The binder covered a surface of 5-carboxymethyl-2-hydroxymuconate Delta-isomerase from Acinetobacter formed mainly by two loops and the helices adjoining them. It was a nanobody (VHH) of 117 residues, numbered here sequentially along its chain, as is the target. All structures and effects on binding described below came from a structure prediction model, and none was measured in the laboratory.

Target sequence: MPHIIVEQSANLKNIDAIDLLTELNHALFASGSVAHIDEIKSRLRIDDDFVIGSGNHHQAYIHVKIHLLSGRTFEQKQKISECVMQRLKQYKFFNADQLELQLCVELIEMDREFYIKTKLNLN

Starting nanobody sequence: QVQLQESGGGLVEAGGSLRLSCLGSGLISSLSVMGWFRQAPGKEREFVASIPKSSGRTNYADSVKGRFTISRDNAKNTVYLQMSSLKPEDTAVYYCAGKRGFDDPVWGQGTQVTVSS

On the target, one loop ran from K13 to D16 and led into a helix bearing I18, D19 and E23. The other, carrying Y91, K92, F94 and N95, followed a helix bearing R87 and Q90. Each variant was made from the baseline, the best design up to that point, and compared with it.

## Variant 1: S32->V

The predicted affinity conferred by S32->V roughly equalled that of the starting design, which remained the baseline. In CDR1, S32 had rested against target D16 and D19 and hydrogen-bonded to D19. Valine kept the packing but had no hydroxyl for the bond. Elsewhere, binder V33 reached target N14, and binder R57 met target I46 and formed a salt bridge with D48. Either these gains compensated or the lost bond mattered little.

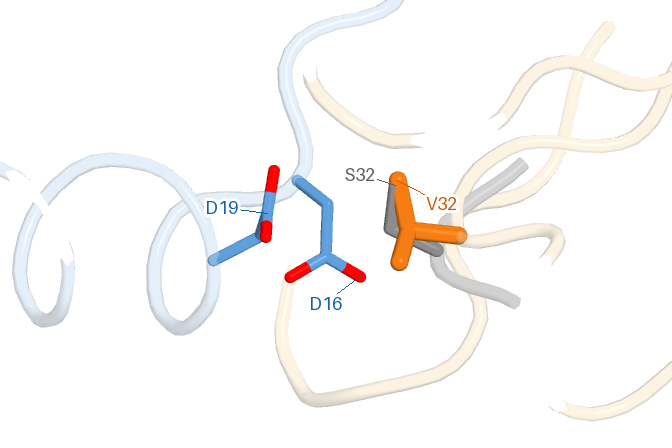
S32->V beside target D16 and D19, with the old side chain in gray, the new one in orange and target residues in blue. Throughout, dashed lines are the polar contacts of just the one model drawn; the text counts only contacts that most of the models share.

## Variant 2: M34->W + P52->I + K99->N

When M34->W + P52->I + K99->N was introduced, predicted binding went up, and this variant became the baseline. In CDR2, I52 packed against target N14 and D16, where proline had made no lasting contact. In CDR3, N99 preserved the hydrogen bond to the target K92 backbone and the contact with F94, but no longer packed on K92. W34 in CDR1, like methionine, only grazed F94.

Binder V33 gained target N14, while the backbone bonds from binder K53 to target D16 and binder G101 to target D19 disappeared. Better coverage of the N14 loop may have helped, as may removing a positive charge beside target K92, but no substitution could be credited individually.

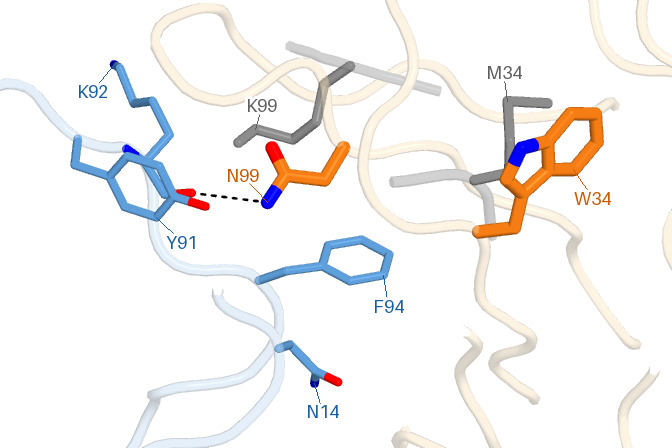
K99->N and M34->W, shown with target N14, Y91, K92 and F94.

## Variant 3: D103->S

The binder bearing D103->S was predicted to engage the target more tightly than the baseline did, and it was carried forward. Aspartate and serine at this CDR3 position both lay at the fringe of target K92, so local contacts did not explain the gain. Binder F47 and S50 newly packed against target F94, which hinted at an indirect effect on how the nanobody sat.

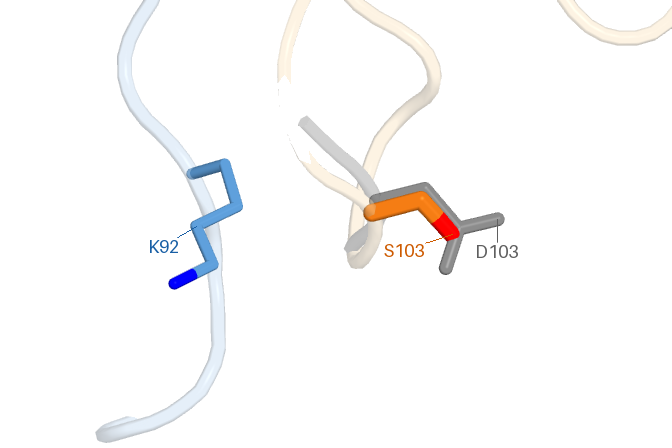
D103->S, shown with target K92.

## Variant 4: N59->F

Relative to the baseline, N59->F appeared in the model to strongly disfavor complex formation. N59 in CDR2 had packed on target K13 and hydrogen-bonded to N14. Phenylalanine touched both but could not make the bond, and binder F47 and S50 lost their contact with target F94. A bulky nonpolar ring was probably a poor match for this polar loop.

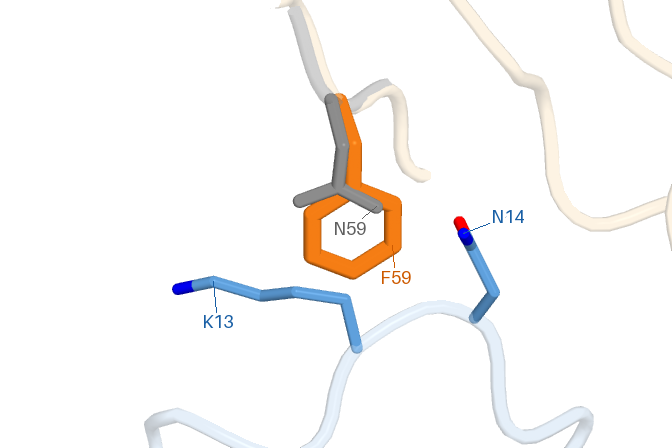
N59->F, shown with target K13 and N14.

## Variant 5: G35->V + S50->T + K53->Y

The combination G35->V + S50->T + K53->Y lowered the computed affinity. V35 in CDR1 packed against target F94, which glycine had hardly reached. In CDR2, T50 retained the hydrogen bond to target N14 and packed there instead of on F94, while Y53 lost even the marginal contact of lysine with D16.

Binder P105 gained target F94 as binder F47 lost it. Binder S32 exchanged packing on target D19 for a hydrogen bond to D16, and binder S54 lost its backbone bond to D16. The rearrangement was too widespread to assign to one substitution.

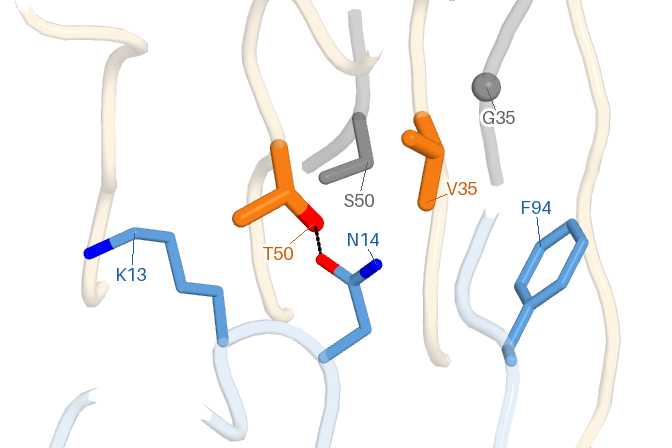
S50->T and G35->V, shown with target K13, N14 and F94.

## Variant 6: A97->V

For the A97->V variant, binding was expected to be on par with that of the baseline, which was retained. Both side chains at this CDR3 position packed against target F94, and binder N99 additionally contacted target K92. The site apparently accepted a slightly larger hydrophobic group without benefiting from it.

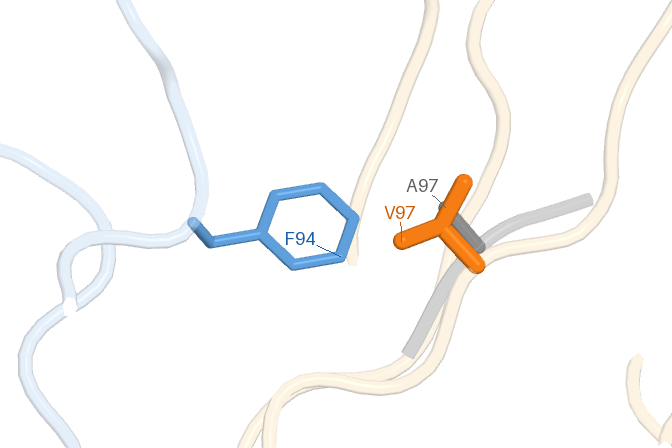
A97->V, shown with target F94.

## Variant 7: G35->Y

The modelled affinity conferred by G35->Y trailed that of the baseline. Tyrosine contacted target N14 and F94, where glycine had been almost out of reach. F94 gained binder P105 and W107 as neighbours but lost V33, F47 and S50. This suggested that the absence of a side chain at binder position 35 left room for the target ring, and that filling the space displaced it.

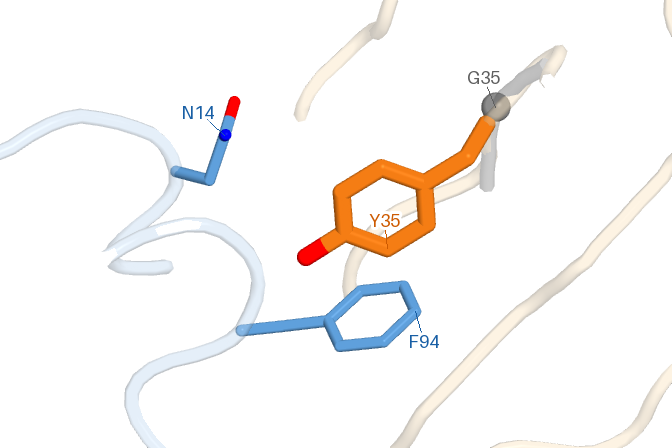
G35->Y, shown with target N14 and F94.

## Variant 8: F102->L

With F102->L, predicted binding to the target rose, and the variant became the new baseline. F102 in CDR3 had lain against target L20, E23, R87, Q90 and Y91, and leucine kept all of these except L20. The smaller aliphatic side chain may have fitted more comfortably between the helices, although the contacts alone did not explain the gain. Binder F47 and S50 no longer packed on target F94, so those contacts were apparently dispensable.

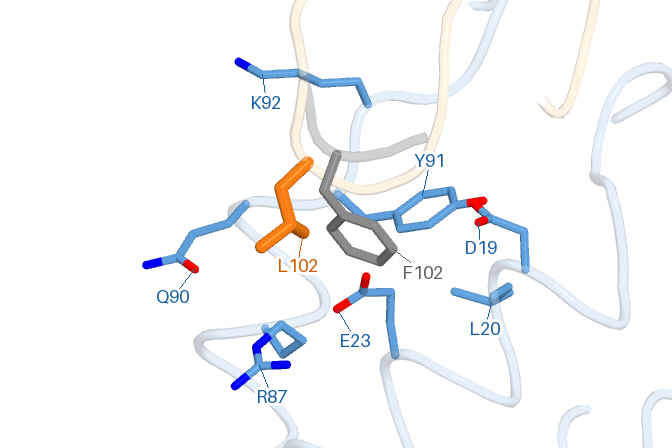
F102->L, shown with target D19, L20, E23, R87, Q90, Y91 and K92.

## Variant 9: G35->A + S50->P + R57->L

The binder bearing G35->A + S50->P + R57->L was modelled as engaging the target far less tightly than the baseline did. A35 packed on target F94, as did binder P105. P50 touched target N14 but lacked the hydrogen bond of serine, and L57 in CDR2 lost the faint contact of arginine with target I46.

Binder V33 also left target N14, binder F37 left target N95, and binder N59 lost a bond to the target K13 backbone that was present in this baseline. Crowding near F94 and weakened polar pairing were both plausible causes.

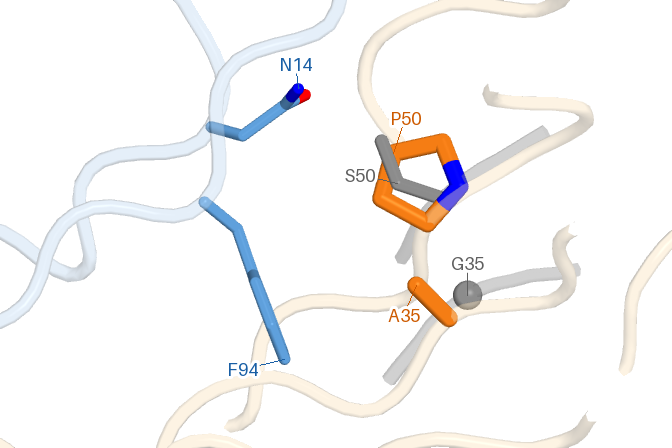
S50->P and G35->A, shown with target N14 and F94.

## Variant 10: V33->L + G35->A + S103->T

Compared with the baseline, V33->L + G35->A + S103->T was predicted to disfavor the complex markedly. L33 in CDR1 contacted target N14 and F94 as valine had, A35 added packing on F94, and T103 remained peripheral to K92. The binder's framework residues F37 and F47 both lost target N95, with F47 moving to A96, and binder N59 again lost the target K13 backbone. Added bulk around F94 may have shifted the loop, though the substitutions were not separated.

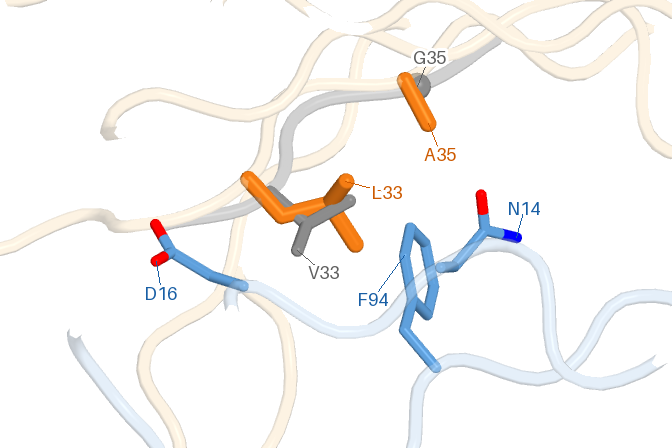
V33->L and G35->A, shown with target N14, D16 and F94.

## Variant 11: G101->L

The effect of G101->L was to reduce predicted affinity. In this baseline, G101 in CDR3 made backbone hydrogen bonds to both target D19 and K92. Leucine kept the K92 bond but replaced the other with packing on D19, E23 and Y91, while binder L102 lost target Y91.

New contacts arose too: binder S32 hydrogen-bonded to target D19, binder K53 formed a salt bridge with it, and binder N99 packed on target K92. These evidently did not compensate, suggesting that glycine allowed a close backbone approach which a side chain hindered.

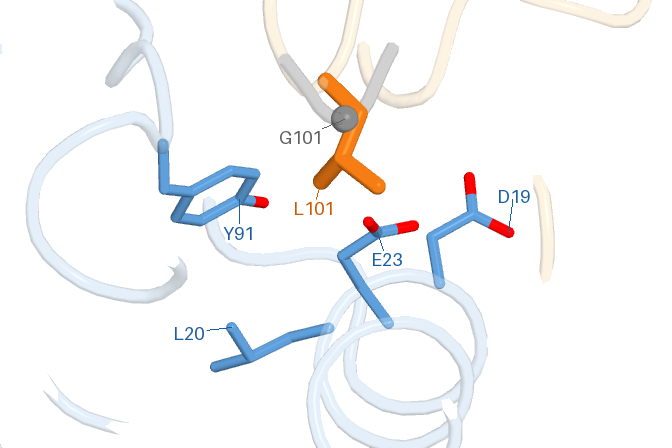
G101->L, shown with target D19, L20, E23 and Y91.

## Variant 12: V33->T

For V33->T, the expected binding was about level with that of the baseline, which stayed in place. Threonine, similar in shape to valine, kept the packing on target N14 and F94 and added a hydrogen bond to the N14 backbone. Binder N99 also bonded to that backbone, binder K53 bonded through its own backbone to target D16, and binder F47 reached target A96. However, binder F37 and F47 lost target N95, and binder I52 lost target N14. Gains and losses seemed to cancel.

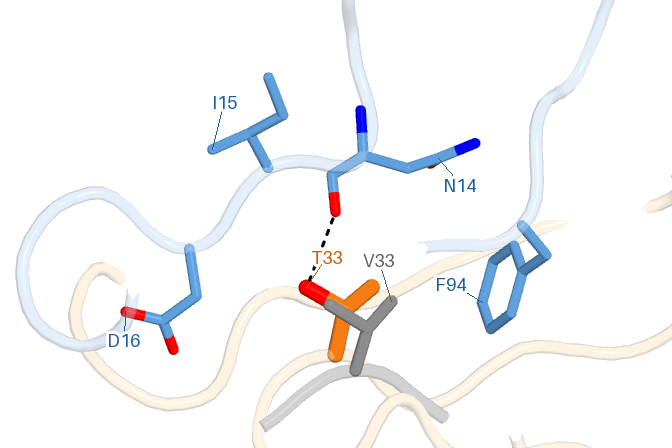
V33->T, shown with target N14, I15, D16 and F94.

## Variant 13: S32->D + R57->E + N99->S

The computed affinity conferred by S32->D + R57->E + N99->S fell far below that of the baseline, and the model could not place the binder reliably. S32 had lain against target D16 and D19, so aspartate there would probably be repelled. E57 reversed a charge near target I46, and S99 shortened the side chain that had reached the target K92 backbone and F94. Without a dependable structure, these explanations remained conjecture.

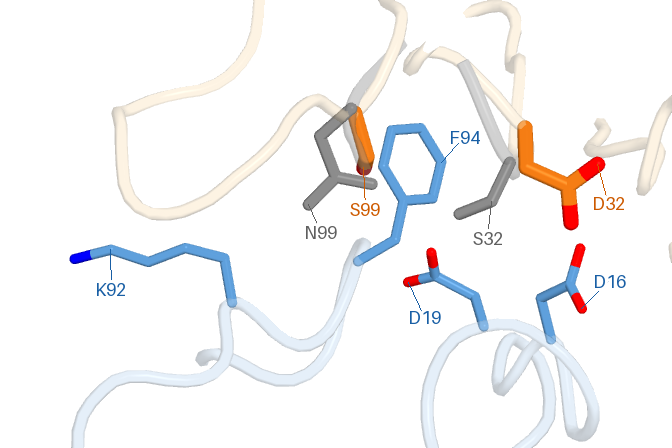
N99->S and S32->D laid onto the earlier design's pose, with target D16, D19, K92 and F94.

## Variant 14: G101->E

When G101->E was made, predicted binding dropped sharply, and no trustworthy arrangement of the complex emerged. Glutamate would have brought both bulk and negative charge to the spot where the glycine backbone bonded to target D19 and K92. Crowding could account for both substitutions tried here, and repulsion from target D19 and E23 for the heavier penalty with glutamate.

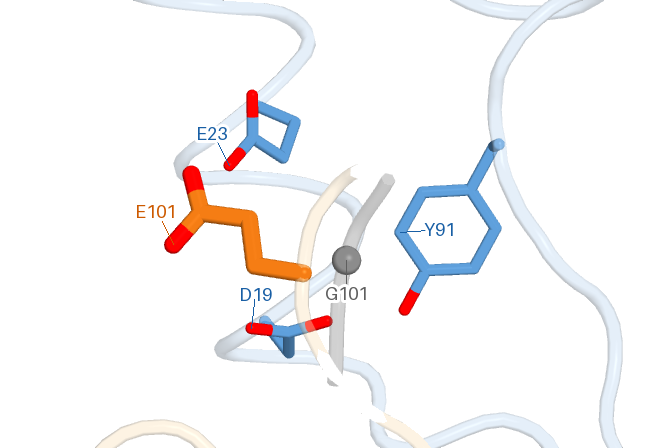
G101->E laid onto the earlier design's pose, with target D19, E23 and Y91.

## Variant 15: I52->L

The binder bearing I52->L was predicted to engage the target about as tightly as the baseline did, and the substitution was not kept. Leucine still packed on target N14 but touched I15 in place of D16. Binder V33 lost its packing on N14, and binder N59 its hydrogen bond to it. Either aliphatic isomer thus seemed adequate, and the loss of that bond alone was unlikely to explain the N59->F result.

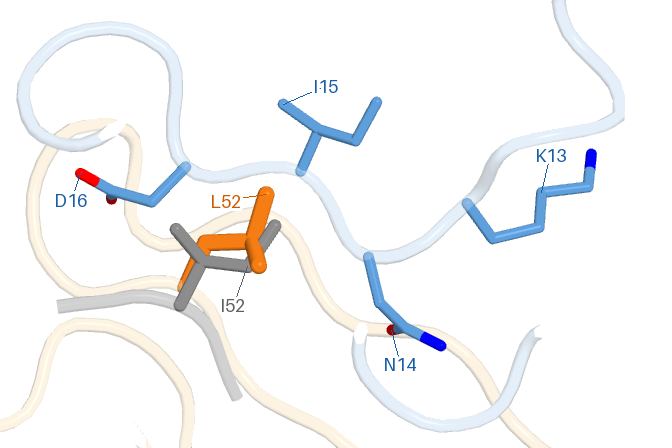
I52->L, shown with target K13, N14, I15 and D16.

## Variant 16: N59->D + G98->V + D104->W

Against the baseline, N59->D + G98->V + D104->W appeared in the prediction to be highly unfavorable to complex formation, and the binder's position was left uncertain. D59 lacked the amide donor of asparagine, which had bonded to the target K13 backbone and to N14. In CDR3, V98 added bulk where glycine had skirted target F94, and W104 could not keep the salt bridge of aspartate with target K92. Any of these could have contributed.

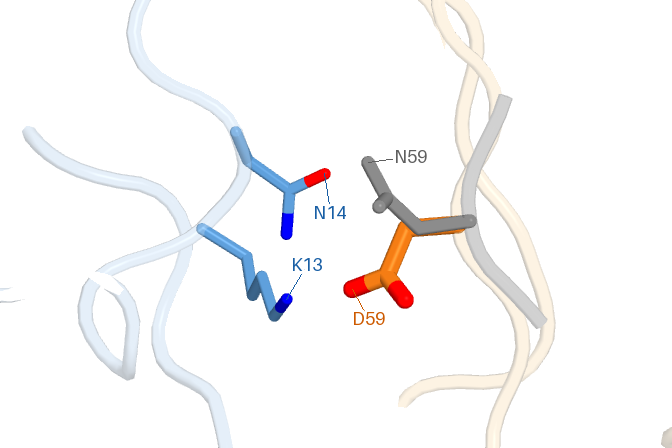
N59->D, shown with target K13 and N14.

## Variant 17: S32->H + S54->P + N59->P

Together, S32->H + S54->P + N59->P greatly lowered the modelled affinity. H32 hydrogen-bonded to target D16 but gave up the packing of serine on D16 and D19. P54 in CDR2 still touched target I18 but, lacking both a hydroxyl and a backbone NH, lost the bonds to D16. P59 lost those to target K13 and N14, and scarcely reached K13.

Binder F37 and F47 moved from target N95 to A96 and K13 respectively, binder E44 met target Q98, and binder L102 left target R87. Removing hydrogen-bonding groups from CDR2 probably let the interface slip, although no single substitution could be blamed.

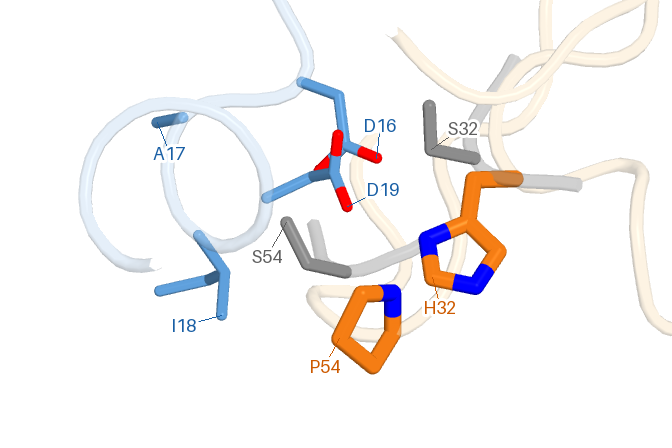
S54->P and S32->H, shown with target A17, I18, D16 and D19.

## The final design and the target's preferences

The best design was variant 8, carrying M34->W + P52->I + K99->N + D103->S + F102->L. It was predicted to bind far better than the starting nanobody, and its interface was modelled with confidence.

Final nanobody sequence: QVQLQESGGGLVEAGGSLRLSCLGSGLISSLSVWGWFRQAPGKEREFVASIIKSSGRTNYADSVKGRFTISRDNAKNTVYLQMSSLKPEDTAVYYCAGNRGLSDPVWGQGTQVTVSS

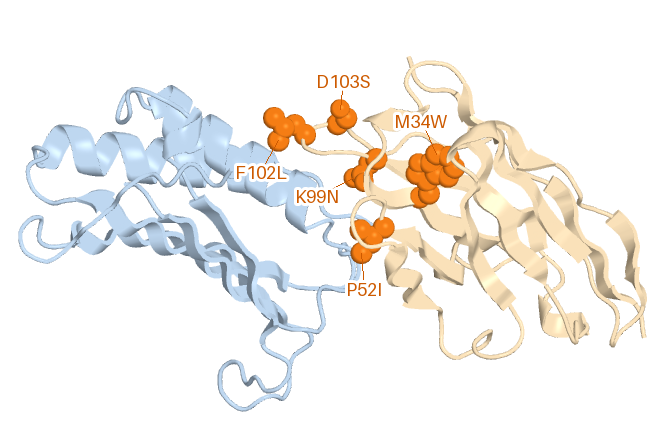
The whole final complex, with the target in pale blue, the binder in pale orange and the side chains that differ from the start as orange spheres.

Along the target's K13 to D16 loop, the predictions favored compact polar partners, namely binder S50, S54 and N59, alongside isoleucine or leucine at position 52. Around target F94 and N95, they favored a roomy, largely hydrophobic cradle of binder V33, F37, F47 and A97, with threonine tolerated at 33 and valine at 97. In CDR3, the preferred design had N99 bonding to the target K92 backbone, glycine at 101, leucine rather than phenylalanine at 102 between the helices, serine rather than aspartate at 103, and D104 paired with target K92.

The predictions argued against a side chain at binder position 35 or 101, and against negative charge facing the acidic patch of target D16, D19 and E23. Every variant that replaced binder N59 or put proline at a hydrogen-bonding position of CDR2 also fared poorly, though most of these carried other substitutions. Overall, the model favored small side chains that left room for target F94 and preserved backbone hydrogen bonds over larger ones that merely added contact.